Side-chain replacements in a nanobody against ComFB

The target is competence protein ComFB from Bacillales: MTEPILVNVTEEIVHGLVRFLLFGPEYQTFCHCEKCEMEIAAYTLNRLPSNYVSTAEAREEVYNKLNNPIYISLLNKEIIRAIYAVGKSQNHS

The starting binder is a nanobody (VHH): QLQLVESGGGLVQPGGSLRLSCEASGFTSPVPPYYWYRQAPGKQRELVAFILSPGSISYADSVKGRFTISRDNAKNTVYLQMNSLRPEDTAIYYCVTFQLGSSGITFYWGKGTPVTVSS

Predicted complex (target, then binder):
């Protein structure tokens, strides 16, 4: 009954956190448009291990496994690095 | 049930100090990241400071040198020490965290503690 899925859990997490962190006051001078958000996400994802899963149960297991301080610290550090890398390289009017 | 409760807000004169506390309950493990946000009337919420595990700390430029974030993991509490307060620091201050779990990524916000800086 349930259709199979193919999901990269890392991508889901990065998408949610990029928006949350980008609206911080430290980054208010950086562009917040959808293109820049996508570039920040792409930069981040290319520097993190992927976590592809094919079932809802596996997705849940990966989310629970990644809920640890080491991964969360890496995730935040890589997103912040990506915000600065994309923000410095963007030519905005 | 996961809850964040802020306290320590109040009325203070410019140049004064306040210490905000955020007590987390219902968190079993691991030690999550904590963020302080504030929202002044009619304005968007803005990130003031955050503390990650293990120990990365960041501040908004407008509060650097005046505010200090810290945590006590044994008490599941994070603090924001606010010194040299200015009228523009007037806002409701919120404690925020997130968890990764069966529902995906979930953000938890406290109800807020108001801070007023005025003569």
């Amino acid at each position: 009954m349930t259709e199979p899925i193919l999901v990269n859990v890392t991508e889901e997490i990065v998408h949610g956190l990029v928006r949350f962190l980008l609206f911080g006051p430290e980054y208010q001078t950086f562009c917040h448009c959808e293109k820049c958000e996508m570039e920040i996400a792409a930069y981040t994802l290319n520097r993190l291990p992927s976590n592809y899963v094919s079932t809802a149960e596996a997705r849940e297991e990966v989310y629970n496994k990644l809920n640890n301080p080491i991964y969360i610290s890496l995730l935040n550090k890589e997103i912040i690095r990506a915000i600065y890398a994309v923000g410095k390289s963007q030519n905005h009017s | 049930q996961l809850q964040l409760v802020e306290s320590g807000g109040g009325l203070v004169q410019p140049g004064g100090s306040l210490r905000l506390s955020c007590e987390a309950s219902g968190f079993t493990s691991p030690v999550p990241p904590y963020y302080w946000y504030r929202q002044a009337p009619g304005k968007q919420r803005e990130l003031v400071a955050f503390i990650l595990s293990p120990g990365s700390i960041s501040y908004a430029d407008s509060v650097k040198g005046r505010f200090t974030i810290s945590r006590d993991n044994a008490k599941n509490t994070v603090y924001l020490q606010m010194n040299s307060l200015r009228p523009e620091d007037t806002a409701i201050y919120y404690c925020v965290t997130f968890q990764l779990g069966s529902s995906g990524i979930t953000f938890y916000w406290g109800k807020g503690t108001p801070v007023t800086v005025s003569s």

The site is mostly helical. The binder's CDR3 loop lies against target residues including Ile13, Leu17 and Tyr63, while CDR1 meets target Pro69 and Ile72, and CDR2 meets target Asn76 and Ile80. Binder Tyr35, Tyr37, Val96 and Phe107 gather around target Phe20. Numbering is sequential along each chain and follows no antibody scheme.

All structures and binding effects here are computed, not measured. Each design makes one replacement in the best binder so far, called the parent.

1. p.Leu100Asn replaces a CDR3 leucine that nestles among target Ile13, Tyr63, Leu66, Asn67 and Tyr71, its backbone hydrogen-bonded to Asn67. The replacement appears highly detrimental to predicted binding, and no reliable pose emerges. A polar amide probably suits this largely hydrophobic pocket poorly, despite its similar size. The parent stays.

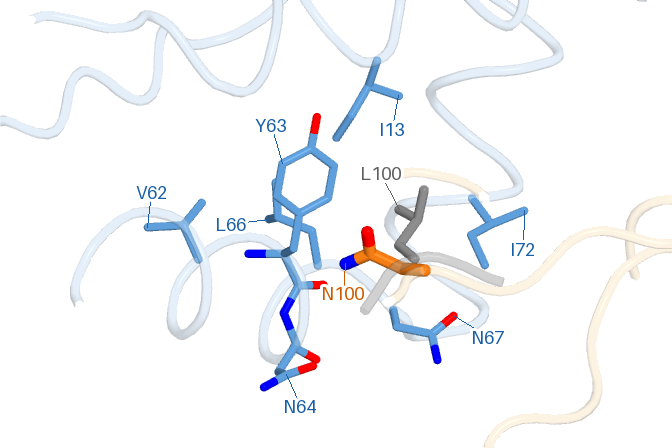
p.Leu100Asn overlaid on the parent's pose, with the old side chain gray, the new one orange and target residues, including Ile13, Tyr63 and Leu66, blue. Here and below, any dashes link polar atoms that lie close in one sampled model; the description keeps to bonds found in a majority of the models.

2. p.Gln99His changes a CDR3 glutamine that grazes target Asn67. Predicted affinity holds steady. Histidine rests against Asn67 and hydrogen-bonds to it, while binder Ala60 loses target Pro25. A new hydrogen bond may gain little when it displaces bonds to water. The parent stays.

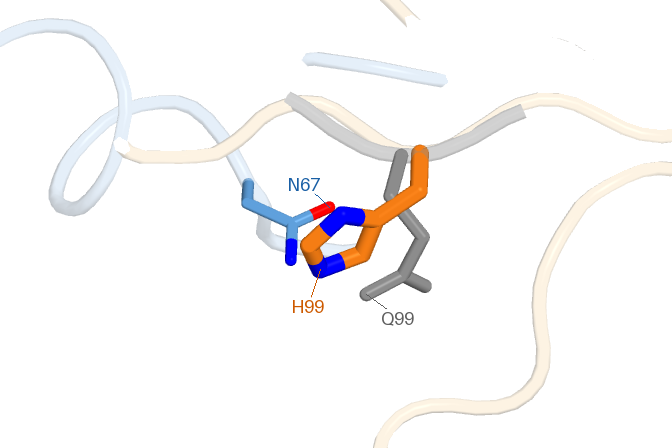
p.Gln99His beside target Asn67.

3. p.Phe50Ala removes a CDR2 ring that lies on target Ile80. The modelled binder is neither tighter nor looser than the parent. Alanine makes no lasting contact, suggesting that the ring contributes little in this setting. Phe50 is retained.

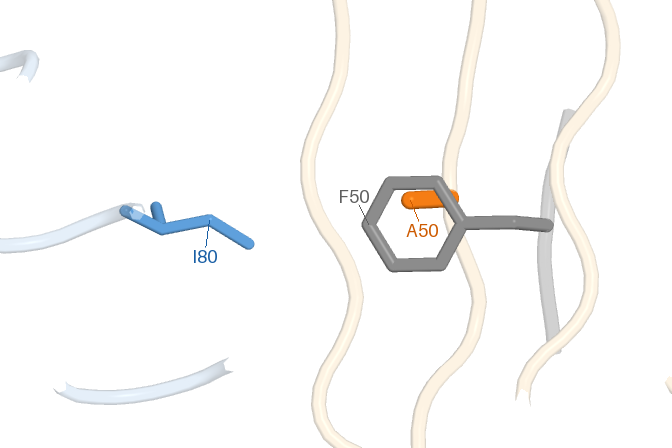
p.Phe50Ala beside target Ile80.

4. p.Ser53Gly removes a CDR2 side chain that brushes target Pro69 and Ser73. Computed binding is essentially unchanged. Glycine only skims Ser73, and binder Ala60 loses target Pro25. The serine hydroxyl seems dispensable, but the parent stays.

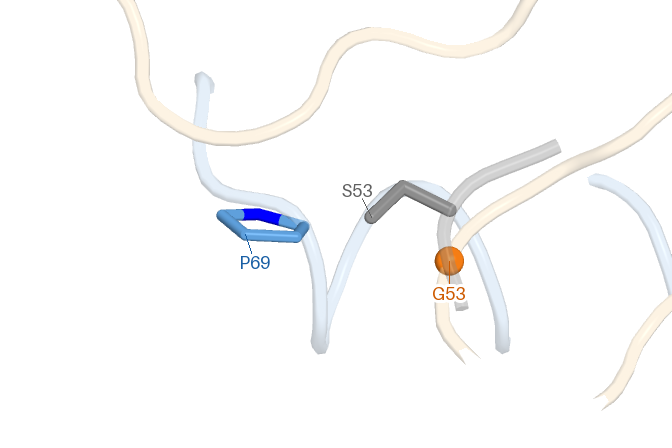
p.Ser53Gly beside target Pro69.

5. p.Pro30Thr replaces a CDR1 proline resting on target Pro69. The predicted verdict is an equivalent binder. Threonine makes the same contact, which apparently does not require a proline ring. The parent stays.

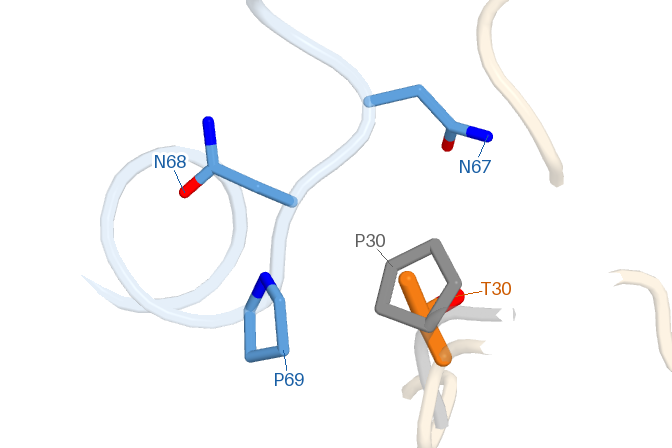
p.Pro30Thr with target Asn67, Asn68 and Pro69.

6. p.Phe98Leu changes a CDR3 ring set against target Leu17 and Ile72. The modelled interface binds no differently. Leucine touches both only lightly, while binder Val31 picks up target Pro69. A smaller hydrophobic side chain seems adequate, perhaps helped by that added contact. Phe98 is retained.

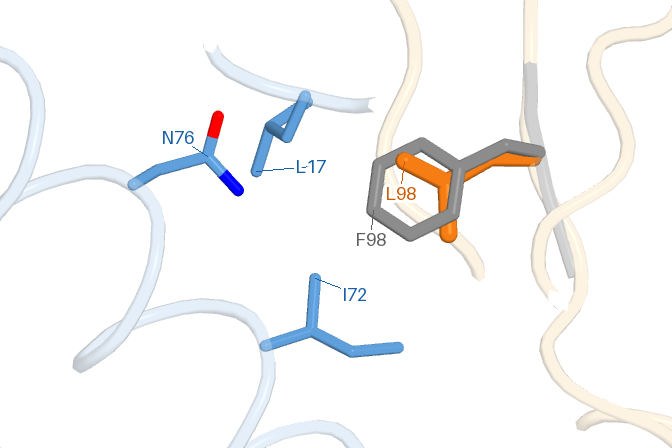
p.Phe98Leu with target Leu17, Ile72 and Asn76.

7. p.Pro54Asp replaces a CDR2 proline in faint contact with target Ser73. The replacement appears beneficial to predicted binding. Aspartate forms a salt bridge with target Lys77, which also gains packing from binder Leu52 and a hydrogen bond from binder Ser56. The negative charge plausibly holds the lysine where these neighbours can reach it. This design becomes the parent.

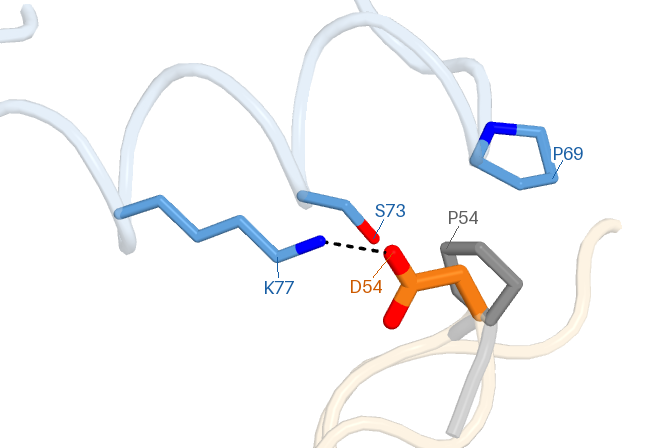
p.Pro54Asp with target Pro69, Ser73 and Lys77.

8. p.Leu52Ser shortens a CDR2 side chain now lying across target Ser73, Asn76 and Lys77. Predicted affinity goes down. Serine just reaches Ser73, although binder Phe50 gains target Asn76 and binder Asp54 hydrogen-bonds to target Ser73. Polar residues offer packing surface too, and leucine probably covers it better. The parent stays.

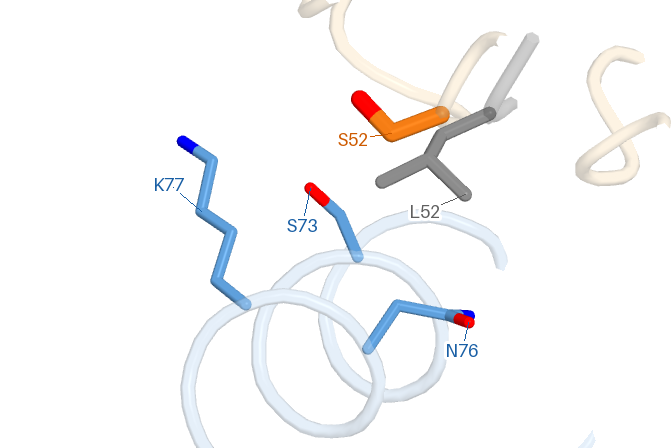
p.Leu52Ser with target Ser73, Asn76 and Lys77.

9. p.Phe107Leu replaces a CDR3 ring spanning target Leu17 and Phe20. The binder is expected to be looser than the parent. Leucine keeps Phe20 but loses Leu17, suggesting that the ring's breadth is needed to reach both. Phe107 is retained.

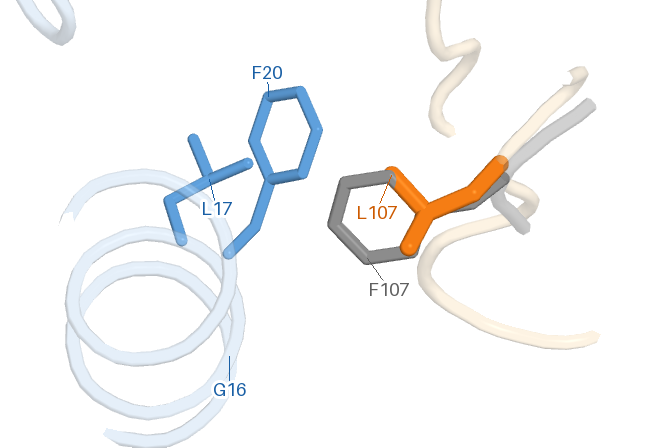
p.Phe107Leu with target Gly16, Leu17 and Phe20.

10. p.Ser53Tyr enlarges the CDR2 serine, which in this parent leans on target Pro69. Computed binding is about the same. Tyrosine keeps that contact, binder Leu47 gains target Leu21, and binder Ile105 gains target Ile13 and Gly16. There seems to be room for bulk, but added contacts need not mean added strength. The parent stays.

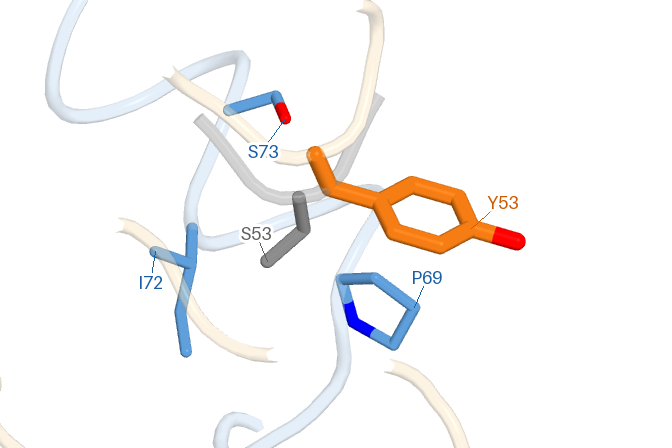
p.Ser53Tyr with target Pro69, Ile72 and Ser73.

11. p.Asp54Phe replaces the CDR2 aspartate paired with target Lys77. The predicted verdict is an impaired binder. Phenylalanine settles on target Pro69 and Ile70, while Lys77 loses the salt bridge and its contacts with binder Leu52 and Ser56. The new packing apparently cannot repay the loss of that network. Asp54 is retained.

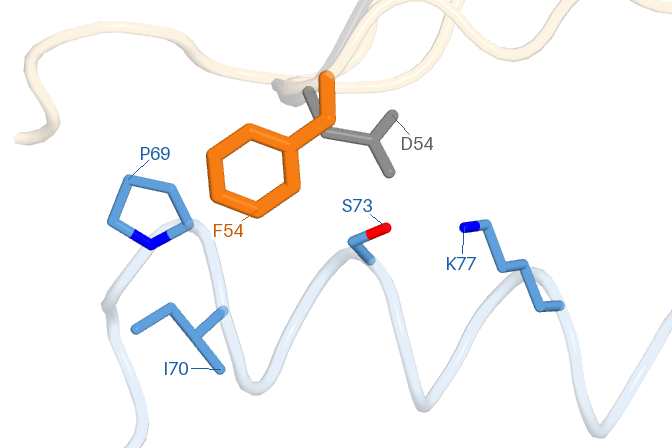
p.Asp54Phe with target Pro69, Ile70, Ser73 and Lys77.

12. p.Phe98Gly strips away the CDR3 side chain that meets target Leu17 and Ile72. The modelled interface binds far worse, and the binder cannot be placed with confidence. Unlike leucine, glycine probably leaves a cavity, and it may also loosen the loop. The parent stays.

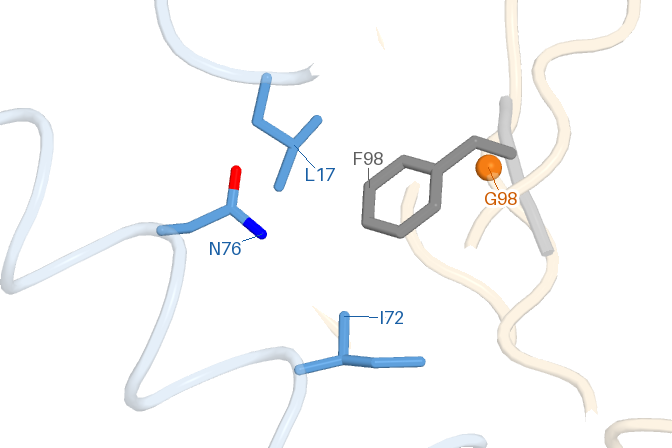
p.Phe98Gly overlaid on the parent's pose, with target Leu17, Ile72 and Asn76.

13. p.Phe98Glu puts an acid in place of the same ring against target Leu17 and Ile72. The replacement appears detrimental to predicted binding. The binder adopts a different pose, with glutamate touching and hydrogen-bonding to target Tyr63. Burying a charge in the original hydrophobic patch is probably too costly. The parent stays.

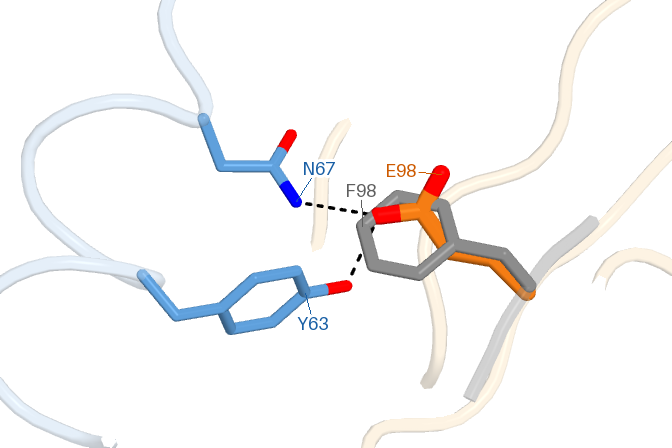
p.Phe98Glu with target Tyr63 and Asn67, the parent overlaid on the new pose.

14. p.Ser58Phe replaces a CDR2 serine that has no consistent contact with the target. Predicted affinity goes up. The ring reaches target Ile80 and Tyr84, and binder Ile105 gains target Ile13 and Gly16. Those Ile105 contacts also arise in design 10 without benefit, so the ring's burial of hydrophobic surface is the likelier cause. This design, carrying Asp54 and Phe58, becomes the parent.

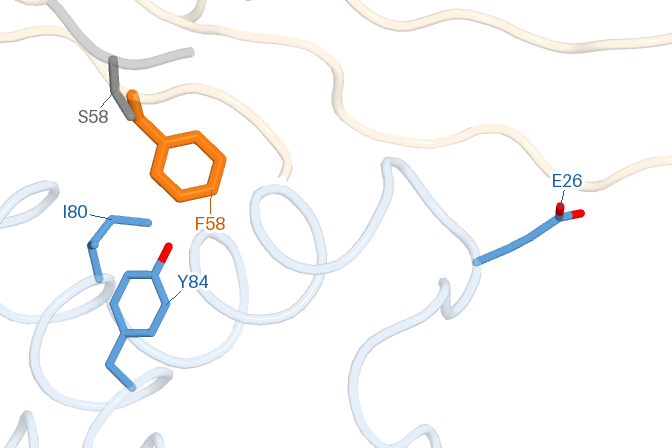
p.Ser58Phe with target Glu26, Ile80 and Tyr84.

15. p.Ser53Lys changes the CDR2 serine resting on target Pro69. The binder is expected to be far looser than the parent. With no dependable pose, contacts cannot explain why. Since earlier parents tolerate glycine and tyrosine, charge is a likelier culprit than size: lysine might repel target Lys77 or compete with it for binder Asp54. Ser53 is retained.

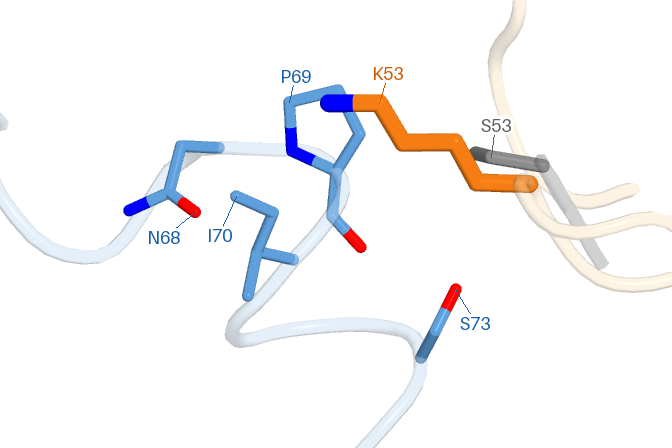
p.Ser53Lys overlaid on the parent's pose, with target Asn68, Pro69, Ile70 and Ser73.

16. p.Pro33Val replaces a CDR1 proline lying against target Ile72. Computed binding is improved. Valine keeps Ile72, while binder Pro32 gains target Pro69 and Ile72, binder Phe50 gains target Asn76, and binder Pro30 lets go of Pro69. Lifting proline's backbone constraint may let the loop seat better. Val33 joins Asp54 and Phe58 in the new parent.

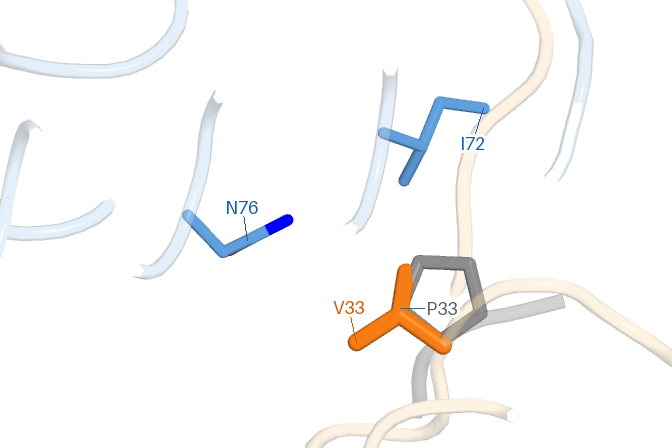
p.Pro33Val with target Ile72 and Asn76.

17. p.Ile57Thr changes a CDR2 residue with no sustained target contact. The predicted verdict is an equivalent binder. Threonine also stays off the target. Binder Ser56 loses its hydrogen bond to target Lys77, which suggests that this bond matters little. The parent stays.

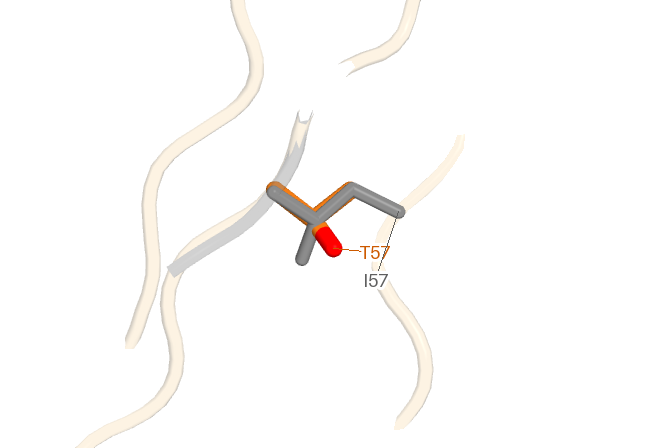
p.Ile57Thr, with no target residue near enough to draw.

18. p.Leu100Val shortens the CDR3 leucine held among target Ile13, Tyr63, Leu66, Asn67 and Tyr71. The modelled interface binds far worse. Valine keeps Tyr63 and Asn67, including the backbone hydrogen bond, but misses Ile13, Leu66 and Tyr71, and binder Pro32 loses target Pro69. Taken with design 1, this suggests that the pocket needs both reach and hydrophobicity. The parent stays.

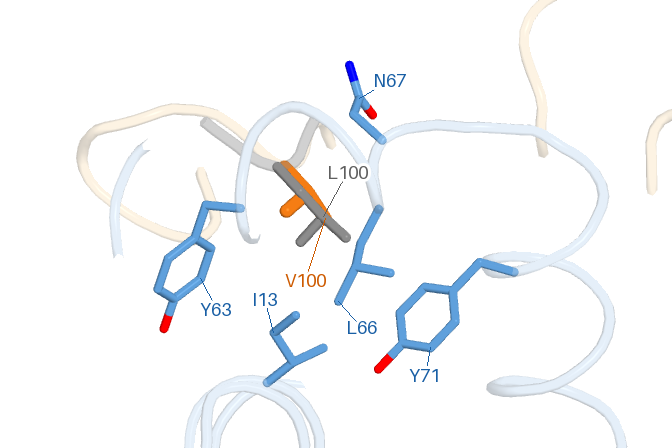
p.Leu100Val with target Ile13, Tyr63, Leu66, Asn67 and Tyr71.

The best overall is design 16, which combines p.Pro33Val, p.Pro54Asp and p.Ser58Phe. It is predicted to bind far better than the starting binder, with a confidently modelled interface.

Its sequence is: QLQLVESGGGLVQPGGSLRLSCEASGFTSPVPVYYWYRQAPGKQRELVAFILSDGSIFYADSVKGRFTISRDNAKNTVYLQMNSLRPEDTAIYYCVTFQLGSSGITFYWGKGTPVTVSS

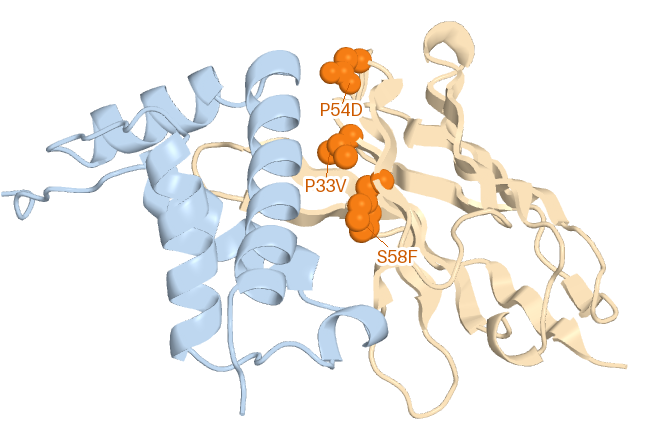
The final complex, with the target pale blue, the binder pale orange and side chains that differ from the start as orange spheres.

Against ComFB, the predictions favor a hydrophobic core built from CDR3. That means leucine at binder position 100 for the pocket around target Ile13, Leu66 and Tyr71, phenylalanine or leucine at 98 by target Leu17 and Ile72, and phenylalanine at 107 across target Leu17 and Phe20. In CDR2, they favor leucine at 52, aspartate at 54 opposite target Lys77, and phenylalanine at 58 over target Ile80 and Tyr84. In CDR1, they prefer valine to proline at 33. Binder Tyr35 and Tyr37 also line the interface at target Phe20, though their contributions are untested.

Binder positions 30, 50, 57 and 99 tolerate the replacements tried, and 53 accepts glycine or tyrosine. The predictions argue against a shorter or polar side chain at 100, glycine or an acid at 98, trimming 52 or 107, giving up the acid at 54, and placing lysine at 53.